# Recognition of an ArsR family regulator by a helical minibinder

An arginine projects from a helix in the middle of this binding site, with methionines and a proline to one side and strands bearing lysines and aromatic rings to the other. It belongs to the target, an ArsR family transcriptional regulator from Sulfolobaceae. The binder has 76 residues and four helices.

Target sequence: MNNKLREKIIEILKNRDMTSEEIMKEILKTSTEFSPMEFRETLADLVREGIIEKYPVYENKKFYFKLKKNFVPQF

Starting binder: SKALKEELAESAKIFEKHATPKERKFVREMAKIVRKAGISNAKAMLELYQKLLKKYGLPADSDFNLEYVEYLLLQQ

This is the structural model for those sequences.
């Protein structure tokens, strides 16, 4: 839906795994307004598409996102 | 937004298993404020989130709580 937001999320995650809060903060450094719903929809779409992965870290009570797509899955 | 609802519902299960009473009160209050004030901007939402985490004495980087607030907002 929001191609600008999608591209920014992917670029940011090339650096390291991040929580959604950290990703939002990085986007806001360059930015322009976006809604929390747009952001969350974009993350969910990227996870569903297999471009990023979401995983919990229970010790810290955080969800992290990780970029997957730069490596083509082996069959 | 079906994918979003499913994703947040799964995260909500994790929150509900691990949440303290303080965390539960925090998420309900934040969702109430977001609805009443009509907060639709990510910057404003993050600022409120950080302010309320501090008010409740919760860790500044508690992402579990943020996702549950968003889940509650979808339940309307």
């Amino acid at each position: 839906m929001n191609n600008k937001l999608r591209e920014k999320i992917i670029e940011i995650l090339k650096n390291r795994d991040m929580t959604s809060e950290e990703i939002m903060k990085e986007i806001l450094k360059t930015s322009t307004e976006f809604s929390p719903m747009e952001f969350r929809e974009t993350l969910a779409d990227l996870v569903r598409e297999g471009i990023i992965e979401k995983y919990p870290v229970y010790e810290n009570k955080k969800f992290y996102f990780k970029l997957k797509k730069n490596f083509v899955p082996q069959f | 937004s079906k994918a979003l609802k499913e994703e947040l519902a799964e995260s909500a299960k994790i929150f509900e298993k691990h949440a303290t009473p303080k965390e539960r009160k925090f998420v309900r209050e934040m969702a109430k404020i977001v609805r009443k004030a009509g907060i639709s901007n990510a910057k404003a939402m993050l600022e409120l989130y950080q302010k309320l985490l501090k008010k409740y004495g919760l860790p500044a980087d508690s992402d579990f709580n943020l996702e549950y607030v968003e889940y509650l907002l979808l339940q309307q």

All structures and outcomes here are computed rather than measured, with each mutation's effect inferred from a predicted interface. Every mutation is in the binder, and each mutant is compared with the template, the best design up to that point.

## Mutant 1

Lys43 to Glu accompanies Asp63 to Trp. Lys43 touches target Leu28, while Asp63 meets target Thr19 and Lys62 and hydrogen-bonds to Ser20. All told, the mutant is predicted to bind more weakly. Glu43 keeps the leucine contact. Trp63 spreads over the target's strands and takes a backbone hydrogen bond to Lys61, which binder Phe64 loses, suggesting that its bulk disturbs the existing fit.

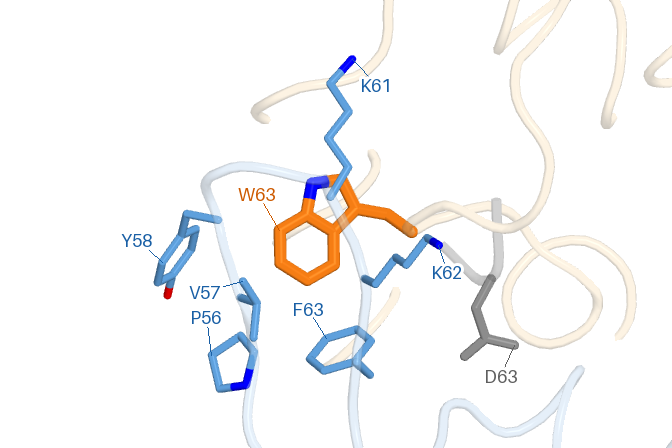
Asp63 to Trp near target Tyr58, Lys61 and Phe63, with the old binder overlaid on the new pose, the old side chain gray, the new orange and target residues blue. In every panel, a dashed line is a polar contact in that particular model; the description keeps to bonds found in a majority of the models.

## Mutant 2

Ser1 to Gly and Leu74 to Gln alter residues that respectively graze target Glu41 and rest against Met37. Against the target, the mutant is expected to perform on par with the template. The Gly1 backbone hydrogen-bonds to the glutamate, while Gln74 finds no lasting partner. These changes may be minor, or may cancel.

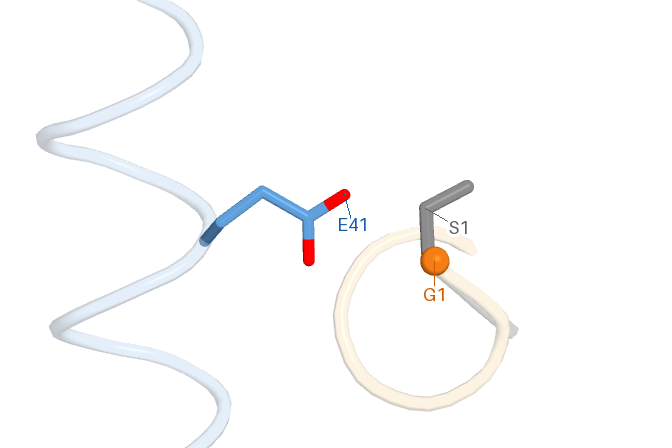
Ser1 to Gly beside target Glu41.

## Mutant 3

Ala3 to Glu comes with Glu67 to Gln. Ala3 skims target Ala44 and Arg48; Glu67 touches target Phe63 and forms salt bridges with Arg40 and Lys54. Taken together, the mutations appear binding-neutral in the prediction. Glu3 lies against target Arg48 and Gln67 hydrogen-bonds to target Lys54, perhaps offsetting the lost bridges.

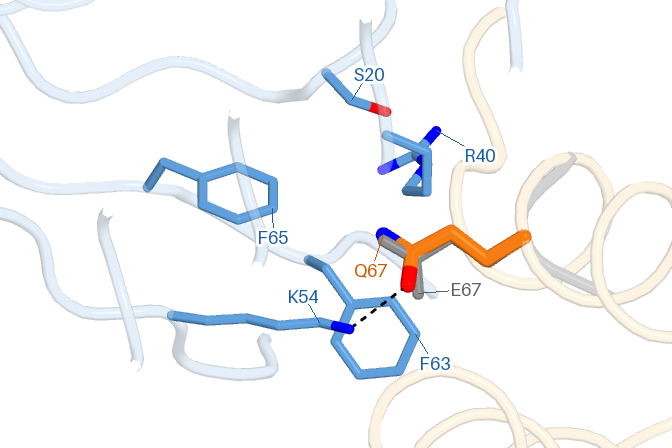
Glu67 to Gln among target Arg40, Lys54 and Phe63.

## Mutant 4

Glu7 to Asp shortens a first-helix side chain that lies along target Lys54 and pairs with its charge. All told, the mutant is predicted to bind more strongly, and it becomes the template. Asp7 keeps the salt bridge and now touches target Ala44. The shorter acid may seat this template better, although contacts shift elsewhere too and none clearly explains the gain.

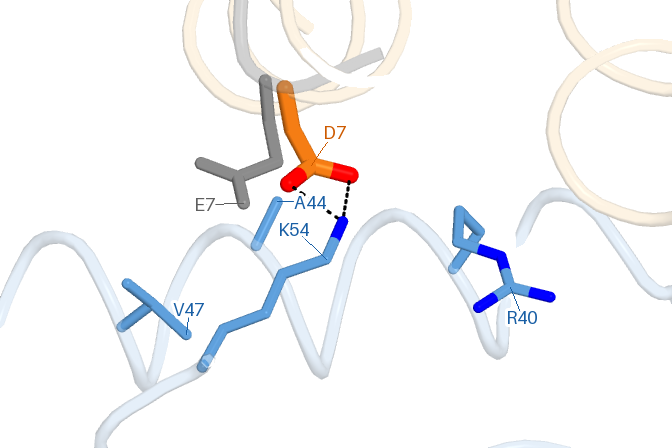
Glu7 to Asp near target Ala44 and Lys54.

## Mutant 5

Asp7 to Lys reverses the charge facing target Lys54. Ala42 to Leu enlarges a third-helix residue nestled against target Met24, Phe34 and Pro36. The mutant's computed performance is worse than the template's. Lys7 loses the salt bridge, while Leu42 keeps its backbone bond to target Phe34 and reaches Leu28 and Phe39. Charge reversal is a plausible cause, but the leucine may contribute.

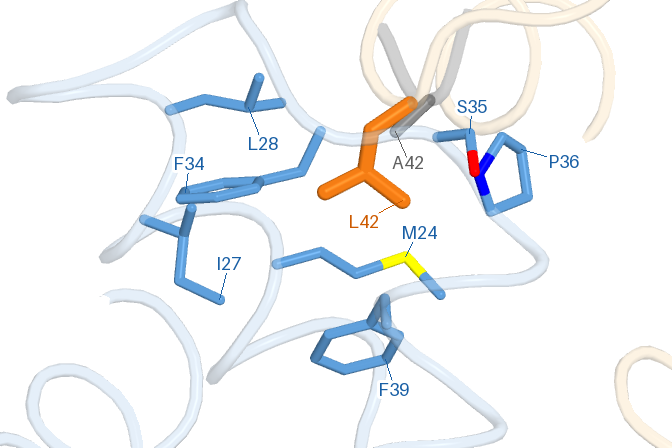
Ala42 to Leu among target Met24, Leu28, Phe34 and Phe39.

## Mutant 6

Ala42 to Leu, beside target Phe34, now joins Phe64 to Trp. In the fourth helix, Phe64 contacts target Pro56, Tyr58 and Lys61 through Phe63. Taken as a pair, the mutations appear to disfavor predicted binding. Leu42 again reaches target Phe39, and Trp64 adds a hydrogen bond to the backbone of target Lys62. Leucine's presence in both weaker mutants suggests crowding, without isolating it.

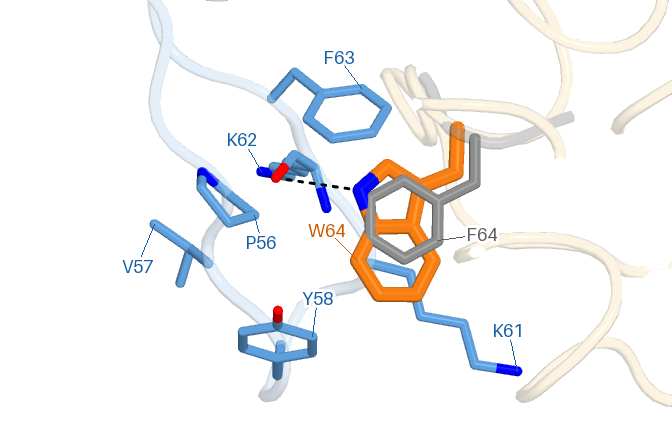
Phe64 to Trp against target Tyr58, Lys61 and Lys62.

## Mutant 7

His18 to Phe changes a residue touching target Tyr58, and Glu67 to Arg replaces the acid bridging target Arg40 and Lys54. All told, the mutant is modelled to bind far more weakly. Phe18 preserves the histidine's contacts, whereas Arg67 puts a positive charge beside two others. Repulsion in place of attraction is the likely explanation.

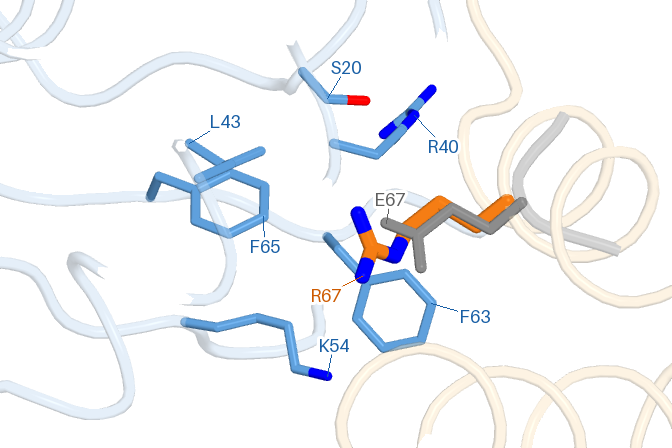
Glu67 to Arg near target Arg40, Lys54 and Phe63.

## Mutant 8

Phe64 to Trp returns, facing the target's strands, with Glu70 to Phe. Glu70 touches target Met37 and forms a salt bridge with Arg40. Against the target, this mutant is predicted to outperform the template, and both mutations are kept. Phe70 trades the bridge for contact with target Met24, Pro36, Met37 and Arg40, a largely nonpolar surface that should suit a ring. Binder Asp7 now pairs with that arginine, and Trp64 again bonds to the target Lys62 backbone. Either mutation could supply the gain.

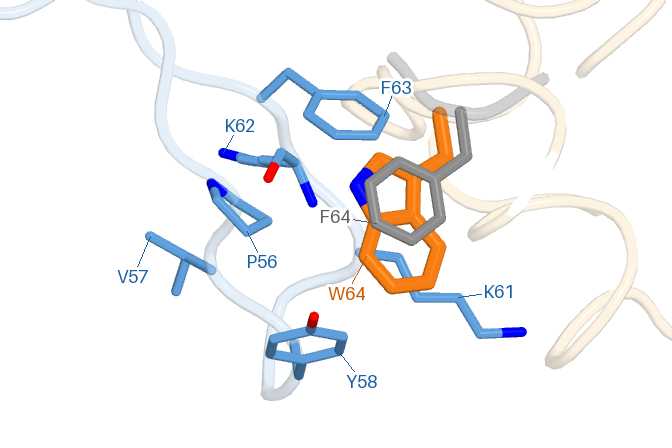
Phe64 to Trp alongside target Tyr58, Lys62 and Phe63.

## Mutant 9

Met45 to Phe is paired with Asp63 to Gly. Met45 meets target Pro36; Asp63 touches target Thr19 and Lys62 and lies near the similarly charged Glu21. Together, the mutations appear to favor modelled binding, and both enter the template. Phe45 reaches target Met24 as well as the proline, while Gly63 makes little contact. Fuller nonpolar packing, relief of repulsion, or both may be responsible.

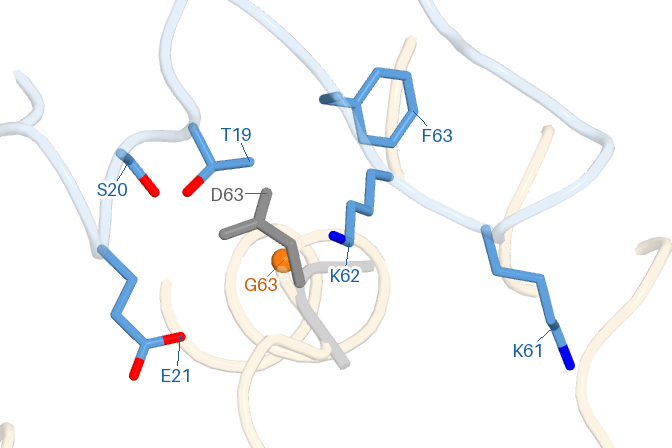
Asp63 to Gly near target Thr19, Glu21 and Lys62.

## Mutant 10

Ala60 to Asn and Asp61 to Gln fall in a binder loop, where the alanine grazes target Glu21 and the aspartate bridges to target Lys62. All told, predicted binding is essentially unchanged. Both new residues only brush the target. The lost salt bridge is probably worth little, as is common for ion pairs open to water.

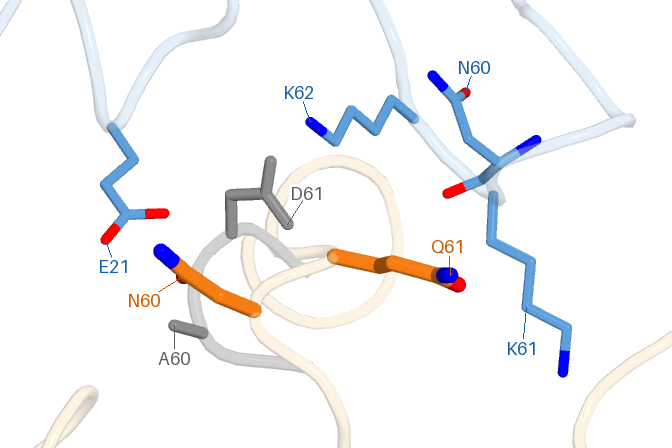
Ala60 to Asn and Asp61 to Gln near target Glu21 and Lys62.

## Mutant 11

Asp7 to Glu lengthens the acid paired with target Arg40 and Lys54, and Ser62 to Asp changes a loop residue just within reach of target Glu21. The mutant is computed to perform on par with the template, which stays. Glu7 holds both bridges and Asp62 remains peripheral. Aspartate's earlier advantage may depend on its surroundings, or be masked by the second mutation.

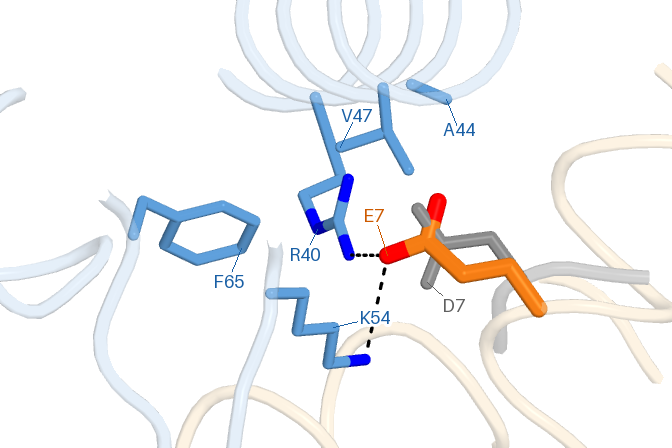
Asp7 to Glu beside target Arg40 and Lys54.

## Mutant 12

Asp7 to Gln neutralizes that same bridging acid, while Gly63 to Trp adds a side chain where the binder skims target Lys61 and Lys62. Taken together, they appear to disfavor predicted binding strongly. Gln7 hydrogen-bonds to the target Ala44 backbone but forms neither salt bridge, and Trp63 contacts target Thr19, Glu21 and Lys62. Lost charge pairing and added bulk could each outweigh these new contacts.

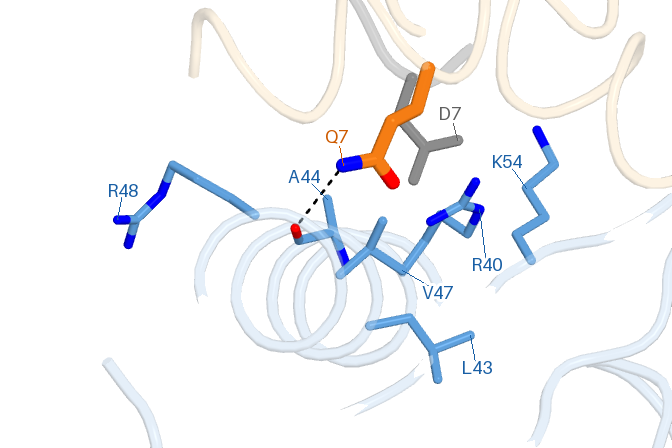
Asp7 to Gln among target Arg40, Ala44, Val47 and Lys54.

## Mutant 13

Asn41 to Thr alters a loop residue in glancing contact with target Phe34 and Pro36. All told, the mutant is expected to bind much as the template does. Thr41 is just as loosely engaged, so exchanging these small polar side chains probably matters little to the interface.

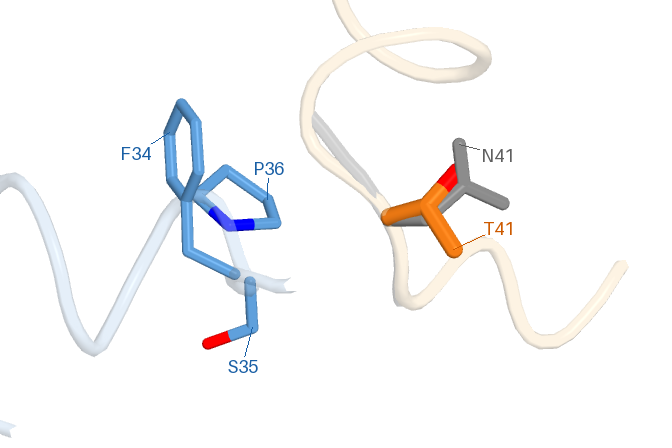
Asn41 to Thr near target Phe34, Ser35 and Pro36.

## Mutant 14

Tyr49 to Ile removes a ring resting against target Glu21, and Glu67 to Arg again replaces a partner of target Arg40 and Lys54. Against the target, the mutant's predicted performance falls far below the template's. Its placement is too uncertain for contacts to be read. Repulsion at Arg67 would agree with mutant 7, though losing the tyrosine may also count.

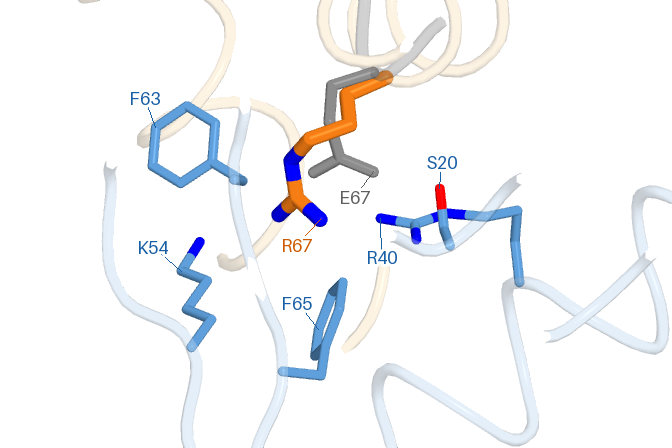
Glu67 to Arg with target Arg40, Lys54 and Phe63.

## Mutant 15

Leu4 to Trp and Ile14 to Val both lie in the first helix. Leu4 contacts target Arg40, Glu41 and Ala44; Ile14 contacts target Pro56, Tyr58 and Phe63. As a pair, they appear to favor computed binding, and both are carried forward. Trp4 retains only target Glu41 and Val14 only target Phe63, so their own contacts do not explain the gain. The helix may settle differently, since binder Ala3 and Asp7 gain contact with target Ala44 and Lys54, respectively.

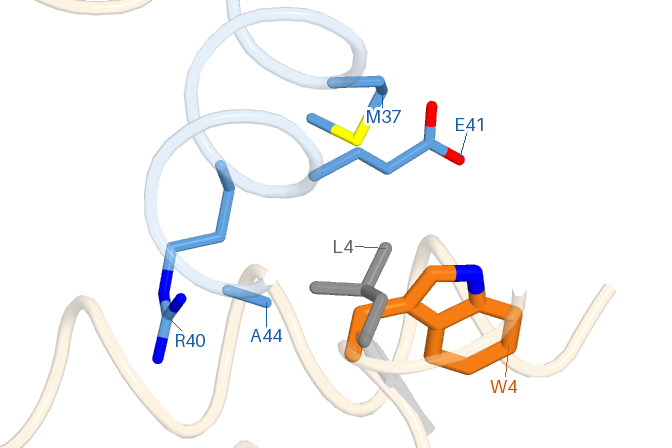
Leu4 to Trp near target Arg40, Glu41 and Ala44.

## Mutant 16

Leu46 to Ile and Leu73 to Phe reshape side chains touching target Met24 and Met37, respectively. All told, the mutant is predicted to bind more weakly. Ile46 adds target Glu21 and Lys25. Phe73 stays on target Met37, but binder Phe45 and Leu74 lose that methionine as Trp4 gains it. The new shapes may unsettle the packing there.

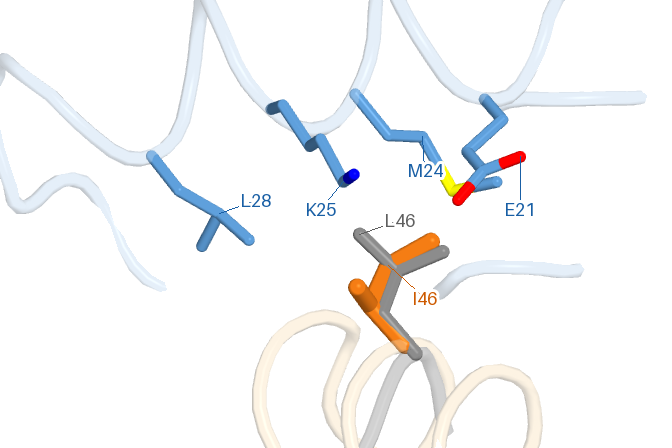
Leu46 to Ile beside target Glu21, Met24 and Lys25.

## What the target asks of a binder

The best design is mutant 15, with a confidently modelled interface and predicted binding far better than the starting binder's. It carries Leu4 to Trp, Glu7 to Asp, Ile14 to Val, Met45 to Phe, Asp63 to Gly, Phe64 to Trp and Glu70 to Phe.

Final binder: SKAWKEDLAESAKVFEKHATPKERKFVREMAKIVRKAGISNAKAFLELYQKLLKKYGLPADSGWNLEYVFYLLLQQ

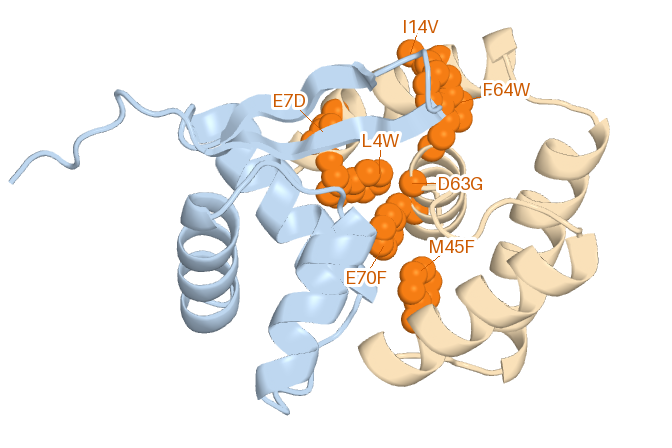
The final complex, with the target pale blue, the binder pale orange and side chains that differ from the start as orange spheres.

The predictions favor acids at binder positions 7 and 67, facing target Arg40 and Lys54, although glutamine at 67 is tolerated in one pairing. They favor designs with aromatic rings at 45 and 70 over the nonpolar patch around target Pro36 and Met37, and with Gly63 and Trp64 beside the target's strands. Binder Trp4 and Val14 are favored as a pair. Backbone hydrogen bonds from binder 42 and 64 to target Phe34 and Lys61 hold the two sides of the site, while binder loop positions 41 and 60 to 62 accept the polar substitutions tried.

The predictions argue most clearly against a positive charge at binder position 67. Designs that lose the acid at 7, place bulk at 42 or 63, or combine Ile46 with Phe73 also fare worse, though each of these warnings rests on paired mutations.